# Mutations at the interface of a minibinder and a DUF4062 protein

The surface covered by the binder is mostly helical, with exposed methionines and other nonpolar side chains, charged residues among them, and a short loop offering backbone hydrogen bonds. It belongs to a DUF4062 domain-containing protein from Pseudomonadota. The binder, an 80-residue minibinder, meets it mainly through its second and third helices.

Target sequence: MTQTIFVSSTFIDLEAHRRLVRDAIARLELTFKAMEFFGALPDTPKAECLRLVRASNIFVGIIGMRYGFIDPDDGKSMTQLEYEEAQAIRLPTLMYLIDEEHHPVLPKFVDTGAGAEKLLAFKGQLKKAHVVNAFSSPEDLAAKVTQDVVRLVGAMDKAPGAQVLPQLAATATRMHRLTPPRFAFLKGKVAGACTQDVPDSVLHESLGFLLGGDNMAAAFTLSRGTPMSLDDAIDSLMRIEKILMELVKDAQAAREDDTPDDHIAQAD

Starting binder sequence: MSFEFELDEDDDFKVLIKDLIKQLENNVISLEEFKDNLDENSPKKIEKIIEYIEVKREYIRELKKILEELKREEEEEEEE

Here is the predicted structure of the unmutated complex.
Amino acid sequence: MTQTIFVSSTFIDLEAHRRLVRDAIARLELTFKAMEFFGALPDTPKAECLRLVRASNIFVGIIGMRYGFIDPDDGKSMTQLEYEEAQAIRLPTLMYLIDEEHHPVLPKFVDTGAGAEKLLAFKGQLKKAHVVNAFSSPEDLAAKVTQDVVRLVGAMDKAPGAQVLPQLAATATRMHRLTPPRFAFLKGKVAGACTQDVPDSVLHESLGFLLGGDNMAAAFTLSRGTPMSLDDAIDSLMRIEKILMELVKDAQAAREDDTPDDHIAQAD
Amino acid sequence: MSFEFELDEDDDFKVLIKDLIKQLENNVISLEEFKDNLDENSPKKIEKIIEYIEVKREYIRELKKILEELKREEEEEEEE
Repeated sequence: MTQTIFVSSTFIDLEAHRRLVRDAIARLELTFKAMEFFGALPDTPKAECLRLVRASNIFVGIIGMRYGFIDPDDGKSMTQLEYEEAQAIRLPTLMYLIDEEHHPVLPKFVDTGAGAEKLLAFKGQLKKAHVVNAFSSPEDLAAKVTQDVVRLVGAMDKAPGAQVLPQLAATATRMHRLTPPRFAFLKGKVAGACTQDVPDSVLHESLGFLLGGDNMAAAFTLSRGTPMSLDDAIDSLMRIEKILMELVKDAQAAREDDTPDDHIAQAD
Repeated sequence: MSFEFELDEDDDFKVLIKDLIKQLENNVISLEEFKDNLDENSPKKIEKIIEYIEVKREYIRELKKILEELKREEEEEEEE
């Protein structure tokens, strides 16, 4: 299976970097994915970028001196949203931060104000979460990406199970549609099955996947939409499913006992 | 509307049971693929997933018993 690499960065300030990384990935005979390859699509550009992240095997993030355009709905740059999606589905992640001491940058490519504050916070988060690599030029970046990707792909060949997890989440297409009344009923029955509060939209989507026959898509939905670990999400779904099975058993017992019509209204 | 657990009609309950069996079988496949792709250094997680799969297989067996009983009842009614 050909490894697909999603490359995330701001564009105008990092054009040369993106091109040389693309060329490096092509020389490795791997598939490069990025927003500049969009054709006409039915969904919004944001939704398509996040879908492409979910469909990839490896996430490469390149951070310069710009935070980027802040999405008004989420209050975050597209680069940060793409990174967060990759973490939610646990993609293998390689992060590269510009070497602020040795990489020349035009002043117009250095954000100020709120963008700079968000970028500083985001860089701090990345340094805590990953062993980041620094780069001092487009050529330096491409060389480091080449070395790191070769090492990562080699490790993935030794443990092929790690490569399938992102693809399971990205290819989950089976989802049961829950009407608002049916969701409200199920929500009332499964209250307390999760150890944490779950937003209604997250629970709705997760139940849709579970009832559609995609256990891991349901678990990833819970884990991405809450502080739950994936293990906690799986445990919560098992408790939910136990409750659903009890409802089925109660319905079967009522059917076996119900000879006259006057018994059918007693279960809620 | 298709997920009502209330007893409306025998045919609706039989359809519900068939759908639940199919959903659970697909859920087992989803968990097996996840388990097969876990790092071999995660033995506790692998064991936990195996336990989840076994619980779902028990549910499938229970639902298949219900479905067989519904089919037997239907066949007896048709012979009359």

All structures and outcomes here are computed predictions, untested by experiment. Each mutant is made from the running best, initially the starting binder, and compared with it.

## The central helices and the Asp231 edge of the target

With Gln23Val and Tyr59Gln in place, predicted binding stays about level. Val23 still rests against target Leu211 but cannot form the glutamine's hydrogen bond to its backbone. Gln59 keeps the tyrosine's contact with target Met245 and gives up the one with Glu241. The lost contacts appear dispensable, and the starting binder is retained.

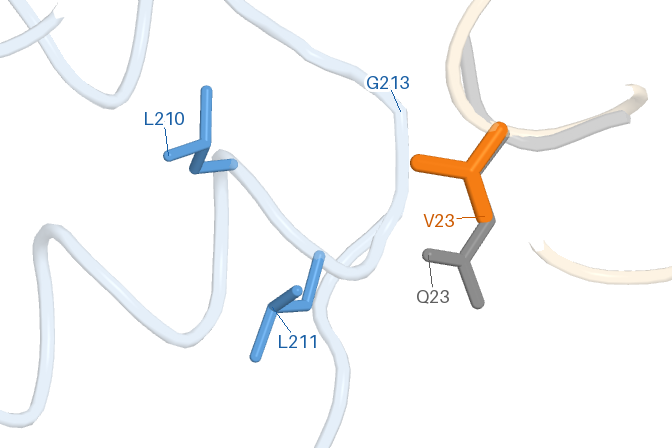
Gln23Val is shown with the old side chain in gray, the new one in orange, and target Leu210, Leu211 and Gly213 in blue. Throughout, dashed lines are the polar contacts of just the one model drawn; the text goes by what most predictions agree on, which may be fewer bonds.

Asn37Ser and Lys45Arg, when placed in the running best, favorably shift predicted binding. In helix 3, Lys45 only grazes target Asp231, whereas Arg45 forms a salt bridge with it, plausibly through its longer reach and broad guanidinium group. Ser37 gains just a glancing contact with target Ala88. The bridge is the likelier cause, although neither mutation is tested alone. Both are carried forward.

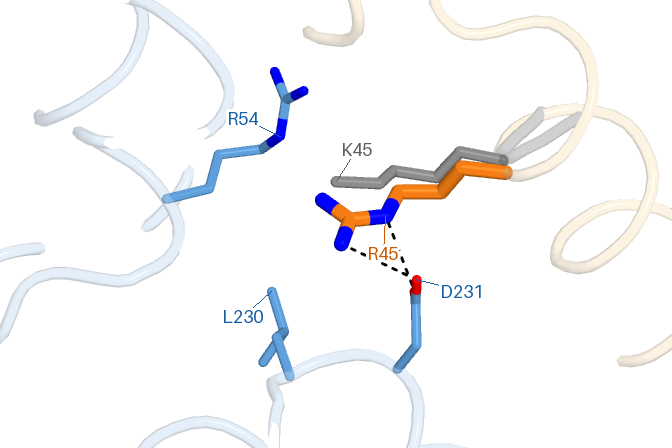
Lys45Arg is shown with target Arg54, Leu230 and Asp231.

Judged against the running best, Leu31Phe with Arg45Glu confers greatly diminished binding in the model. Phe31 touches target Asn215 and Met216 just as leucine does. Glu45 loses the bridge to target Asp231 and may be repelled by it. The binder also shifts, and its Asn27 loses backbone hydrogen bonds to target Leu210 and Gly213. Charge reversal is the more probable cause, and the pair is discarded.

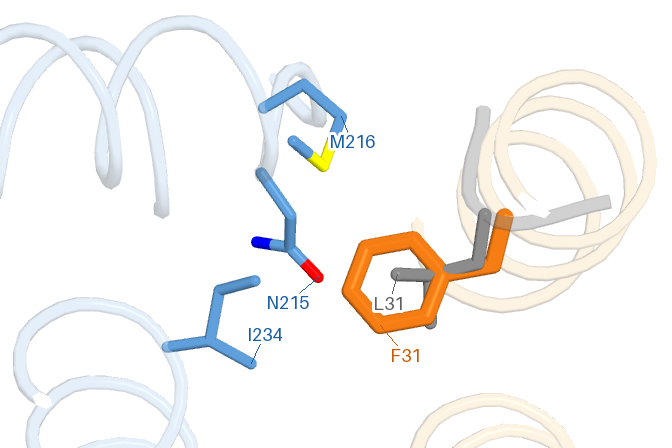
Leu31Phe is shown with target Asn215, Met216 and Ile234.

## Helix 2 and the loop that follows it

Consider Lys22Ile, Phe34Tyr and Ser42Tyr, which together are predicted to improve binding. Tyr34 preserves the ring's contacts with target Met216, Phe220 and Leu230, and adds packing and a backbone hydrogen bond at target Ala88. In the loop, where serine has no lasting contact, Tyr42 reaches target Ala88 and bonds to the backbone of Glu85. Position 22 stays out of contact. The tyrosines may help by extending the interface onto a second patch, and all three mutations are kept.

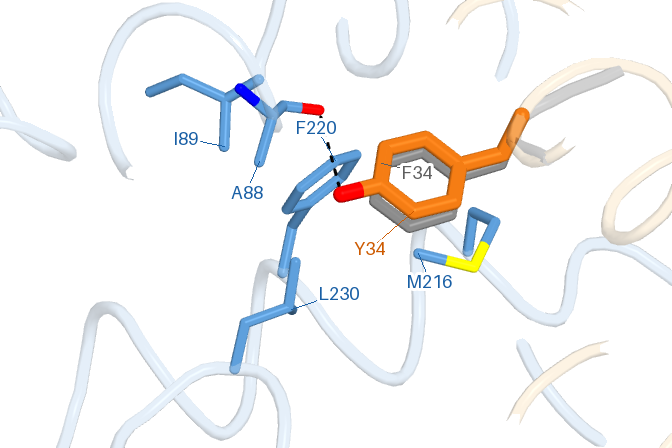
Phe34Tyr is shown with target Ala88, Ile89, Met216, Phe220 and Leu230.

For Glu9Ser, Ser30Asn and Asn41Glu, the computed binding outlook is likely neutral. Asn30, small and polar like serine, keeps the hydrogen bonds to target Asp214 and the backbone of Asn215 and Met216. Binder positions 9 and 41 have little or no contact before or after. The binder moves and Tyr34 leaves target Ala88 at no evident net cost. The running best stands.

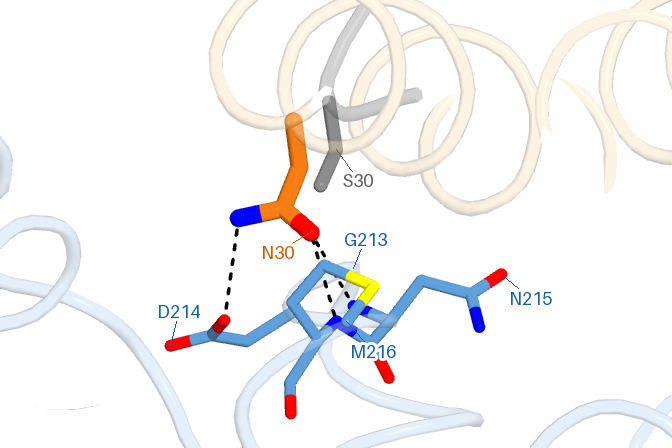
Ser30Asn is shown with target Gly213, Asp214, Asn215 and Met216.

With Asp8Glu and Leu38Ile in place, modelled binding is essentially unchanged. Neither acid at position 8 engages the target, and Ile38 in the loop loses the leucine's contact with target Ala88. Binder Tyr34 again parts from that alanine, suggesting that these contacts matter little. Neither mutation is adopted.

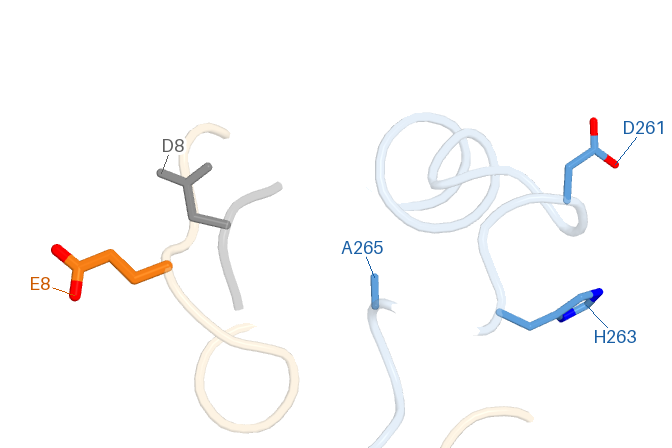
Asp8Glu is shown with target Asp261, His263 and Ala265.

## The binder's N-terminal segment

Glu6Tyr and Glu69Lys, when placed in the running best, leave predicted binding about where it was. Tyr6 in helix 1 settles against target Leu186, and Lys69 turns a like-charge approach to target Glu256 into a salt bridge. However, binder Asp10 loses its bridge to target Arg255, which may offset these gains. The pair is set aside.

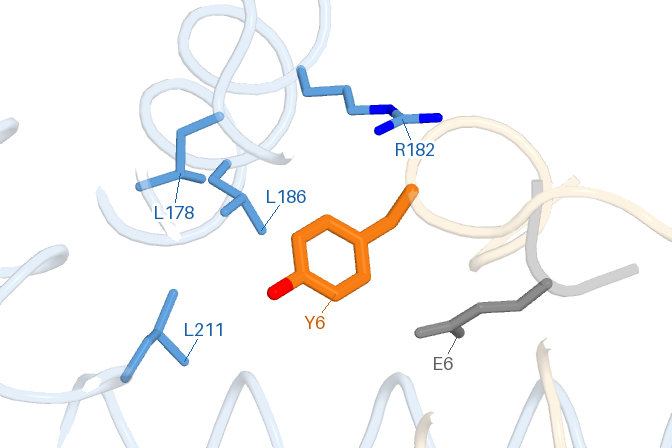
Glu6Tyr is shown with target Leu178, Arg182, Leu186 and Leu211.

Judged against the running best, Phe3Ile with Leu24Asn confers diminished predicted binding. Ile3 does not maintain the aromatic contact with target Phe185. Asn24, like leucine, only brushes target Glu241, but it is polar and less suited to a helix. Either change could underlie the accompanying shift, which costs binder Asn27 its backbone bonds to target Leu210 and Gly213. Both are dropped.

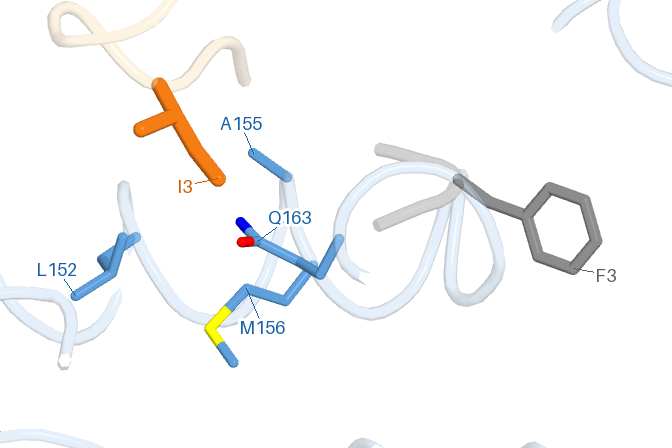
Phe3Ile is shown with target Leu152, Ala155, Met156 and Gln163.

## Helix 3 and the residues leading into it

Consider Tyr42His and Lys56Pro, which together are expected to worsen binding severely. In the running best, Tyr42 meets target Glu85 and Ala88, while Lys56 bonds to target Asn215 and pairs with Glu241. The mutant cannot be placed reliably on the target, so its contacts are unknown. Proline lacks a backbone amide hydrogen and probably disrupts helix 3, though the histidine may contribute. The mutant is discarded.

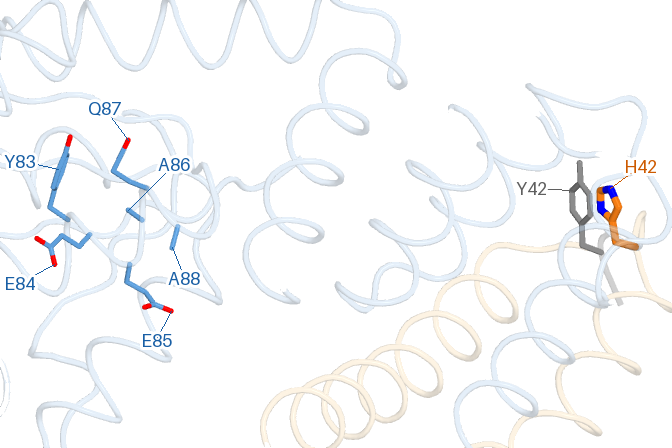
Tyr42His is shown with target residues Tyr83 through Ala88.

For Tyr42Phe with Leu63Pro, the predicted binding outlook is likely negative. Lacking the hydroxyl, Phe42 loses the bond to target Glu85 and lies against Glu84 and Gln87 instead. Pro63 gives up the leucine's contact with target Met245, and neighboring binder Glu62 loses its bridge to target Lys249. This fits a local distortion of helix 3, but the two effects are not separated. Neither mutation is kept.

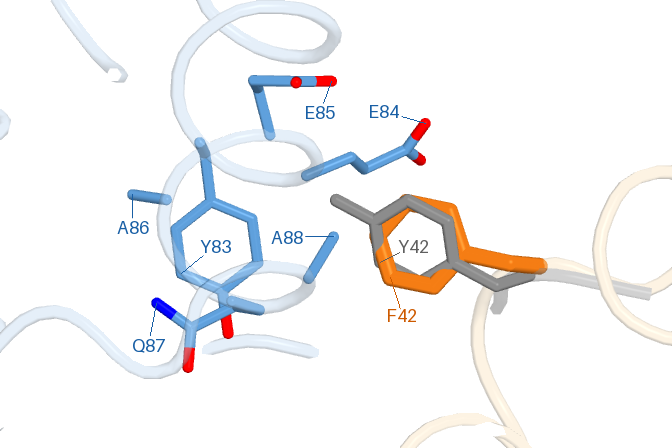
Tyr42Phe is shown with target residues Tyr83 through Ala88.

With Glu33Gln, Tyr34Lys and Tyr52Ala in place, predicted binding falls sharply, and no dependable arrangement of the complex emerges. Beforehand, Glu33 only skims target Arg90, but Tyr34 covers target Met216, Phe220 and Leu230. Tyr52 lies among target Asn215, Ile234, Leu237 and Met238, hydrogen bonding to Glu241 and the Leu237 backbone. Removing both rings from largely nonpolar sites probably explains the decline, and the running best is retained.

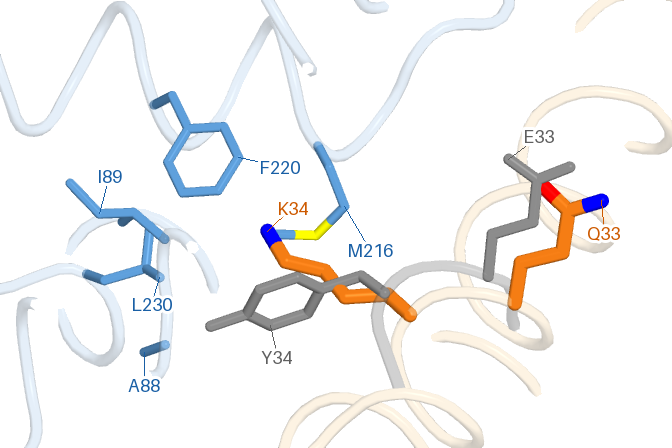
Tyr34Lys and Glu33Gln are shown with target Ala88, Ile89, Met216, Phe220 and Leu230.

Phe3Met and Tyr52Met, when placed in the running best, shift modelled binding very unfavorably. Met52 retains much of the packing but neither hydrogen bond, and Met3 loses contact with target Phe185. The binder also moves, loosening the hold of its Asn26 and Ser30 around the target loop. Nonpolar bulk alone may be insufficient at position 52, although the loss of Phe3 could share responsibility. The pair is rejected.

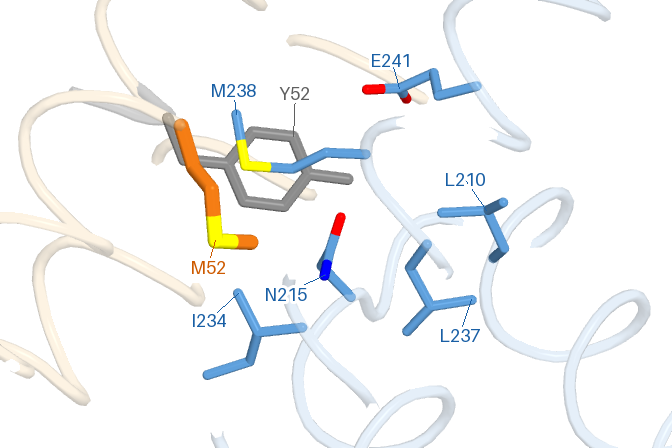
Tyr52Met is shown with target Leu210, Asn215, Ile234, Leu237, Met238 and Glu241.

## The target-facing side of helix 2

Judged against the running best, Leu20Phe with Lys56Ile confers improved predicted binding. Leu20 hardly reaches target Val248, whereas the larger Phe20 spans target Leu244, Met245 and Val248. As the binder resettles, its Phe13 also meets that valine. Ile56 forfeits the lysine's bonds to target Asn215 and Glu241, so their loss alone is unlikely to explain the earlier Lys56Pro result. Better filling of the nonpolar patch is a plausible source of the gain, though it is not isolated. Both mutations are carried forward.

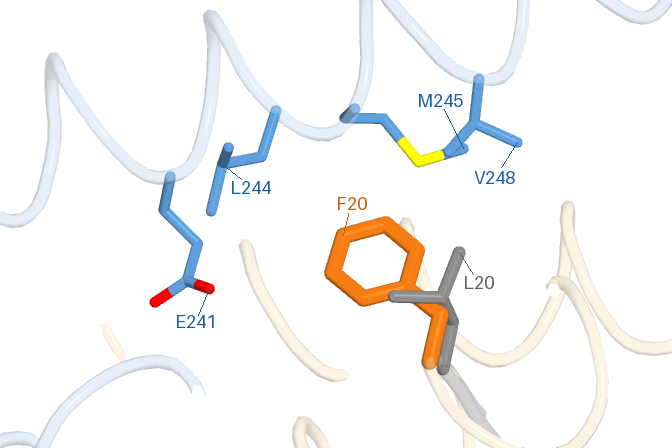
Leu20Phe is shown with target Glu241, Leu244, Met245 and Val248.

Consider Glu4Gly and Asn26Gln, which tend to leave computed binding alone. Position 4 stays at the fringe near target Arg182, and Gln26 rests on target Gly213 as asparagine does. The contacts change little despite some movement of the binder, and the running best stands.

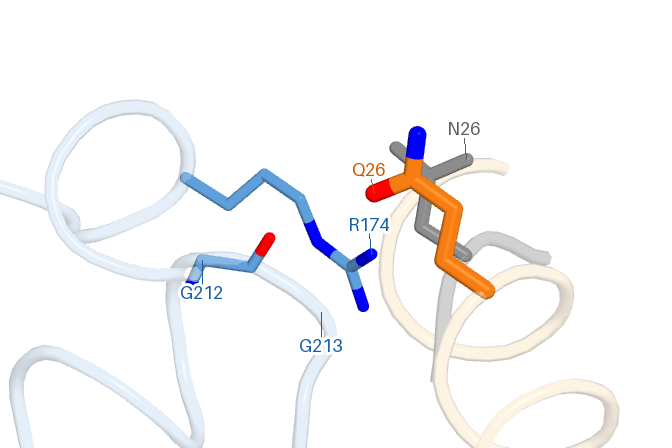
Asn26Gln is shown with target Arg174, Gly212 and Gly213.

For Phe13Met with Glu73Arg, the modelled binding outlook is likely neutral. Met13 keeps contact with target Ala251, Gln252 and Arg255 but loses Val248. Arg73 in helix 3 forms a salt bridge with target Glu256, where glutamate has no stable partner. The effects may cancel or both be small, and neither mutation is adopted.

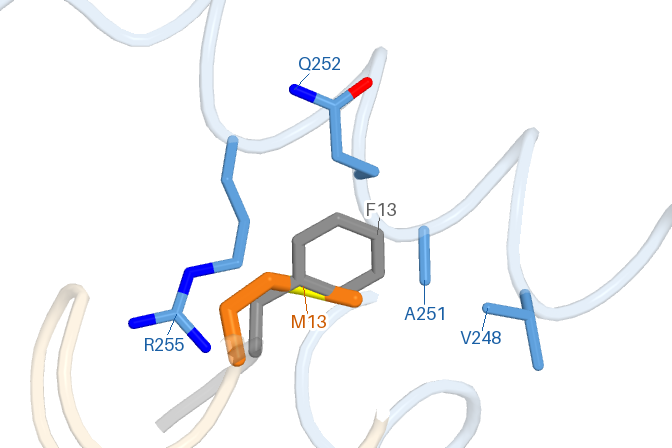
Phe13Met is shown with target Val248, Ala251, Gln252 and Arg255.

With Phe5Met and Leu31Tyr in place, predicted binding stays roughly level. Position 5 exchanges target Arg182 and Phe185 for Leu247. Tyr31 adds target Ile234 and Met238 to the leucine's contacts, while binder Asn27 loses its bond to target Leu210. An aromatic ring thus seems tolerable at position 31, further implicating Arg45Glu in the earlier decline. The pair is not kept.

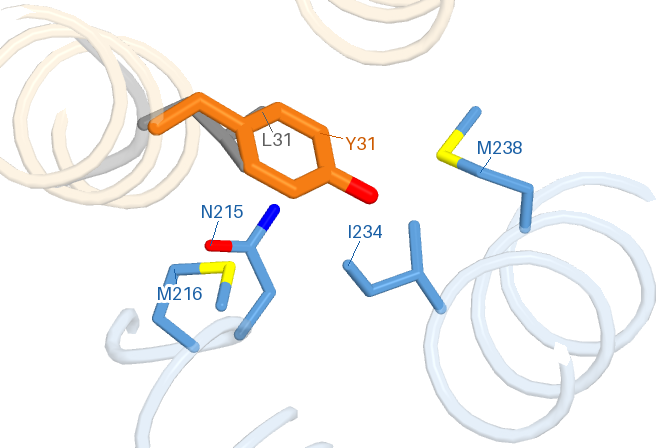
Leu31Tyr is shown with target Asn215, Met216, Ile234 and Met238.

## The interface as a whole

The best design overall carries Leu20Phe, Lys22Ile, Phe34Tyr, Asn37Ser, Ser42Tyr, Lys45Arg and Lys56Ile. It is predicted to bind far better than the starting binder, with a confidently modelled interface.

Final binder sequence: MSFEFELDEDDDFKVLIKDFIIQLENNVISLEEYKDSLDENYPKRIEKIIEYIEVIREYIRELKKILEELKREEEEEEEE

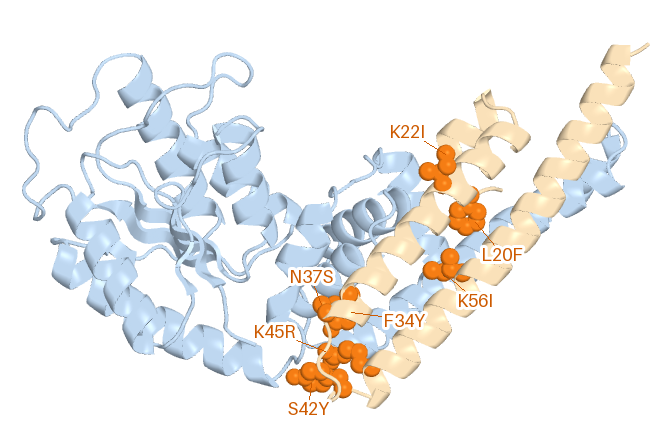
The final complex is shown with the target in pale blue, the binder in pale orange, and side chains that differ from the start as orange spheres.

The predictions favor aromatic binder residues on the target's nonpolar patches: Phe20 against Leu244, Met245 and Val248, Tyr34 against Met216 and Phe220, and Tyr52 both packing and hydrogen bonding around Leu237 and Glu241. They also favor binder Arg45 opposite target Asp231, and small polar side chains at binder positions 27 and 30 to bond around the target's Gly213 loop. Binder Phe3 and Tyr42 are more tentative preferences, since neither holds a steady contact in the final complex.

The models disfavor an acid at binder position 45, proline within helix 3, and loss of the rings at positions 34 and 52. Added salt bridges to target Glu256 bring no net predicted gain. Because every mutant combines changes, each of these single-residue preferences remains an inference.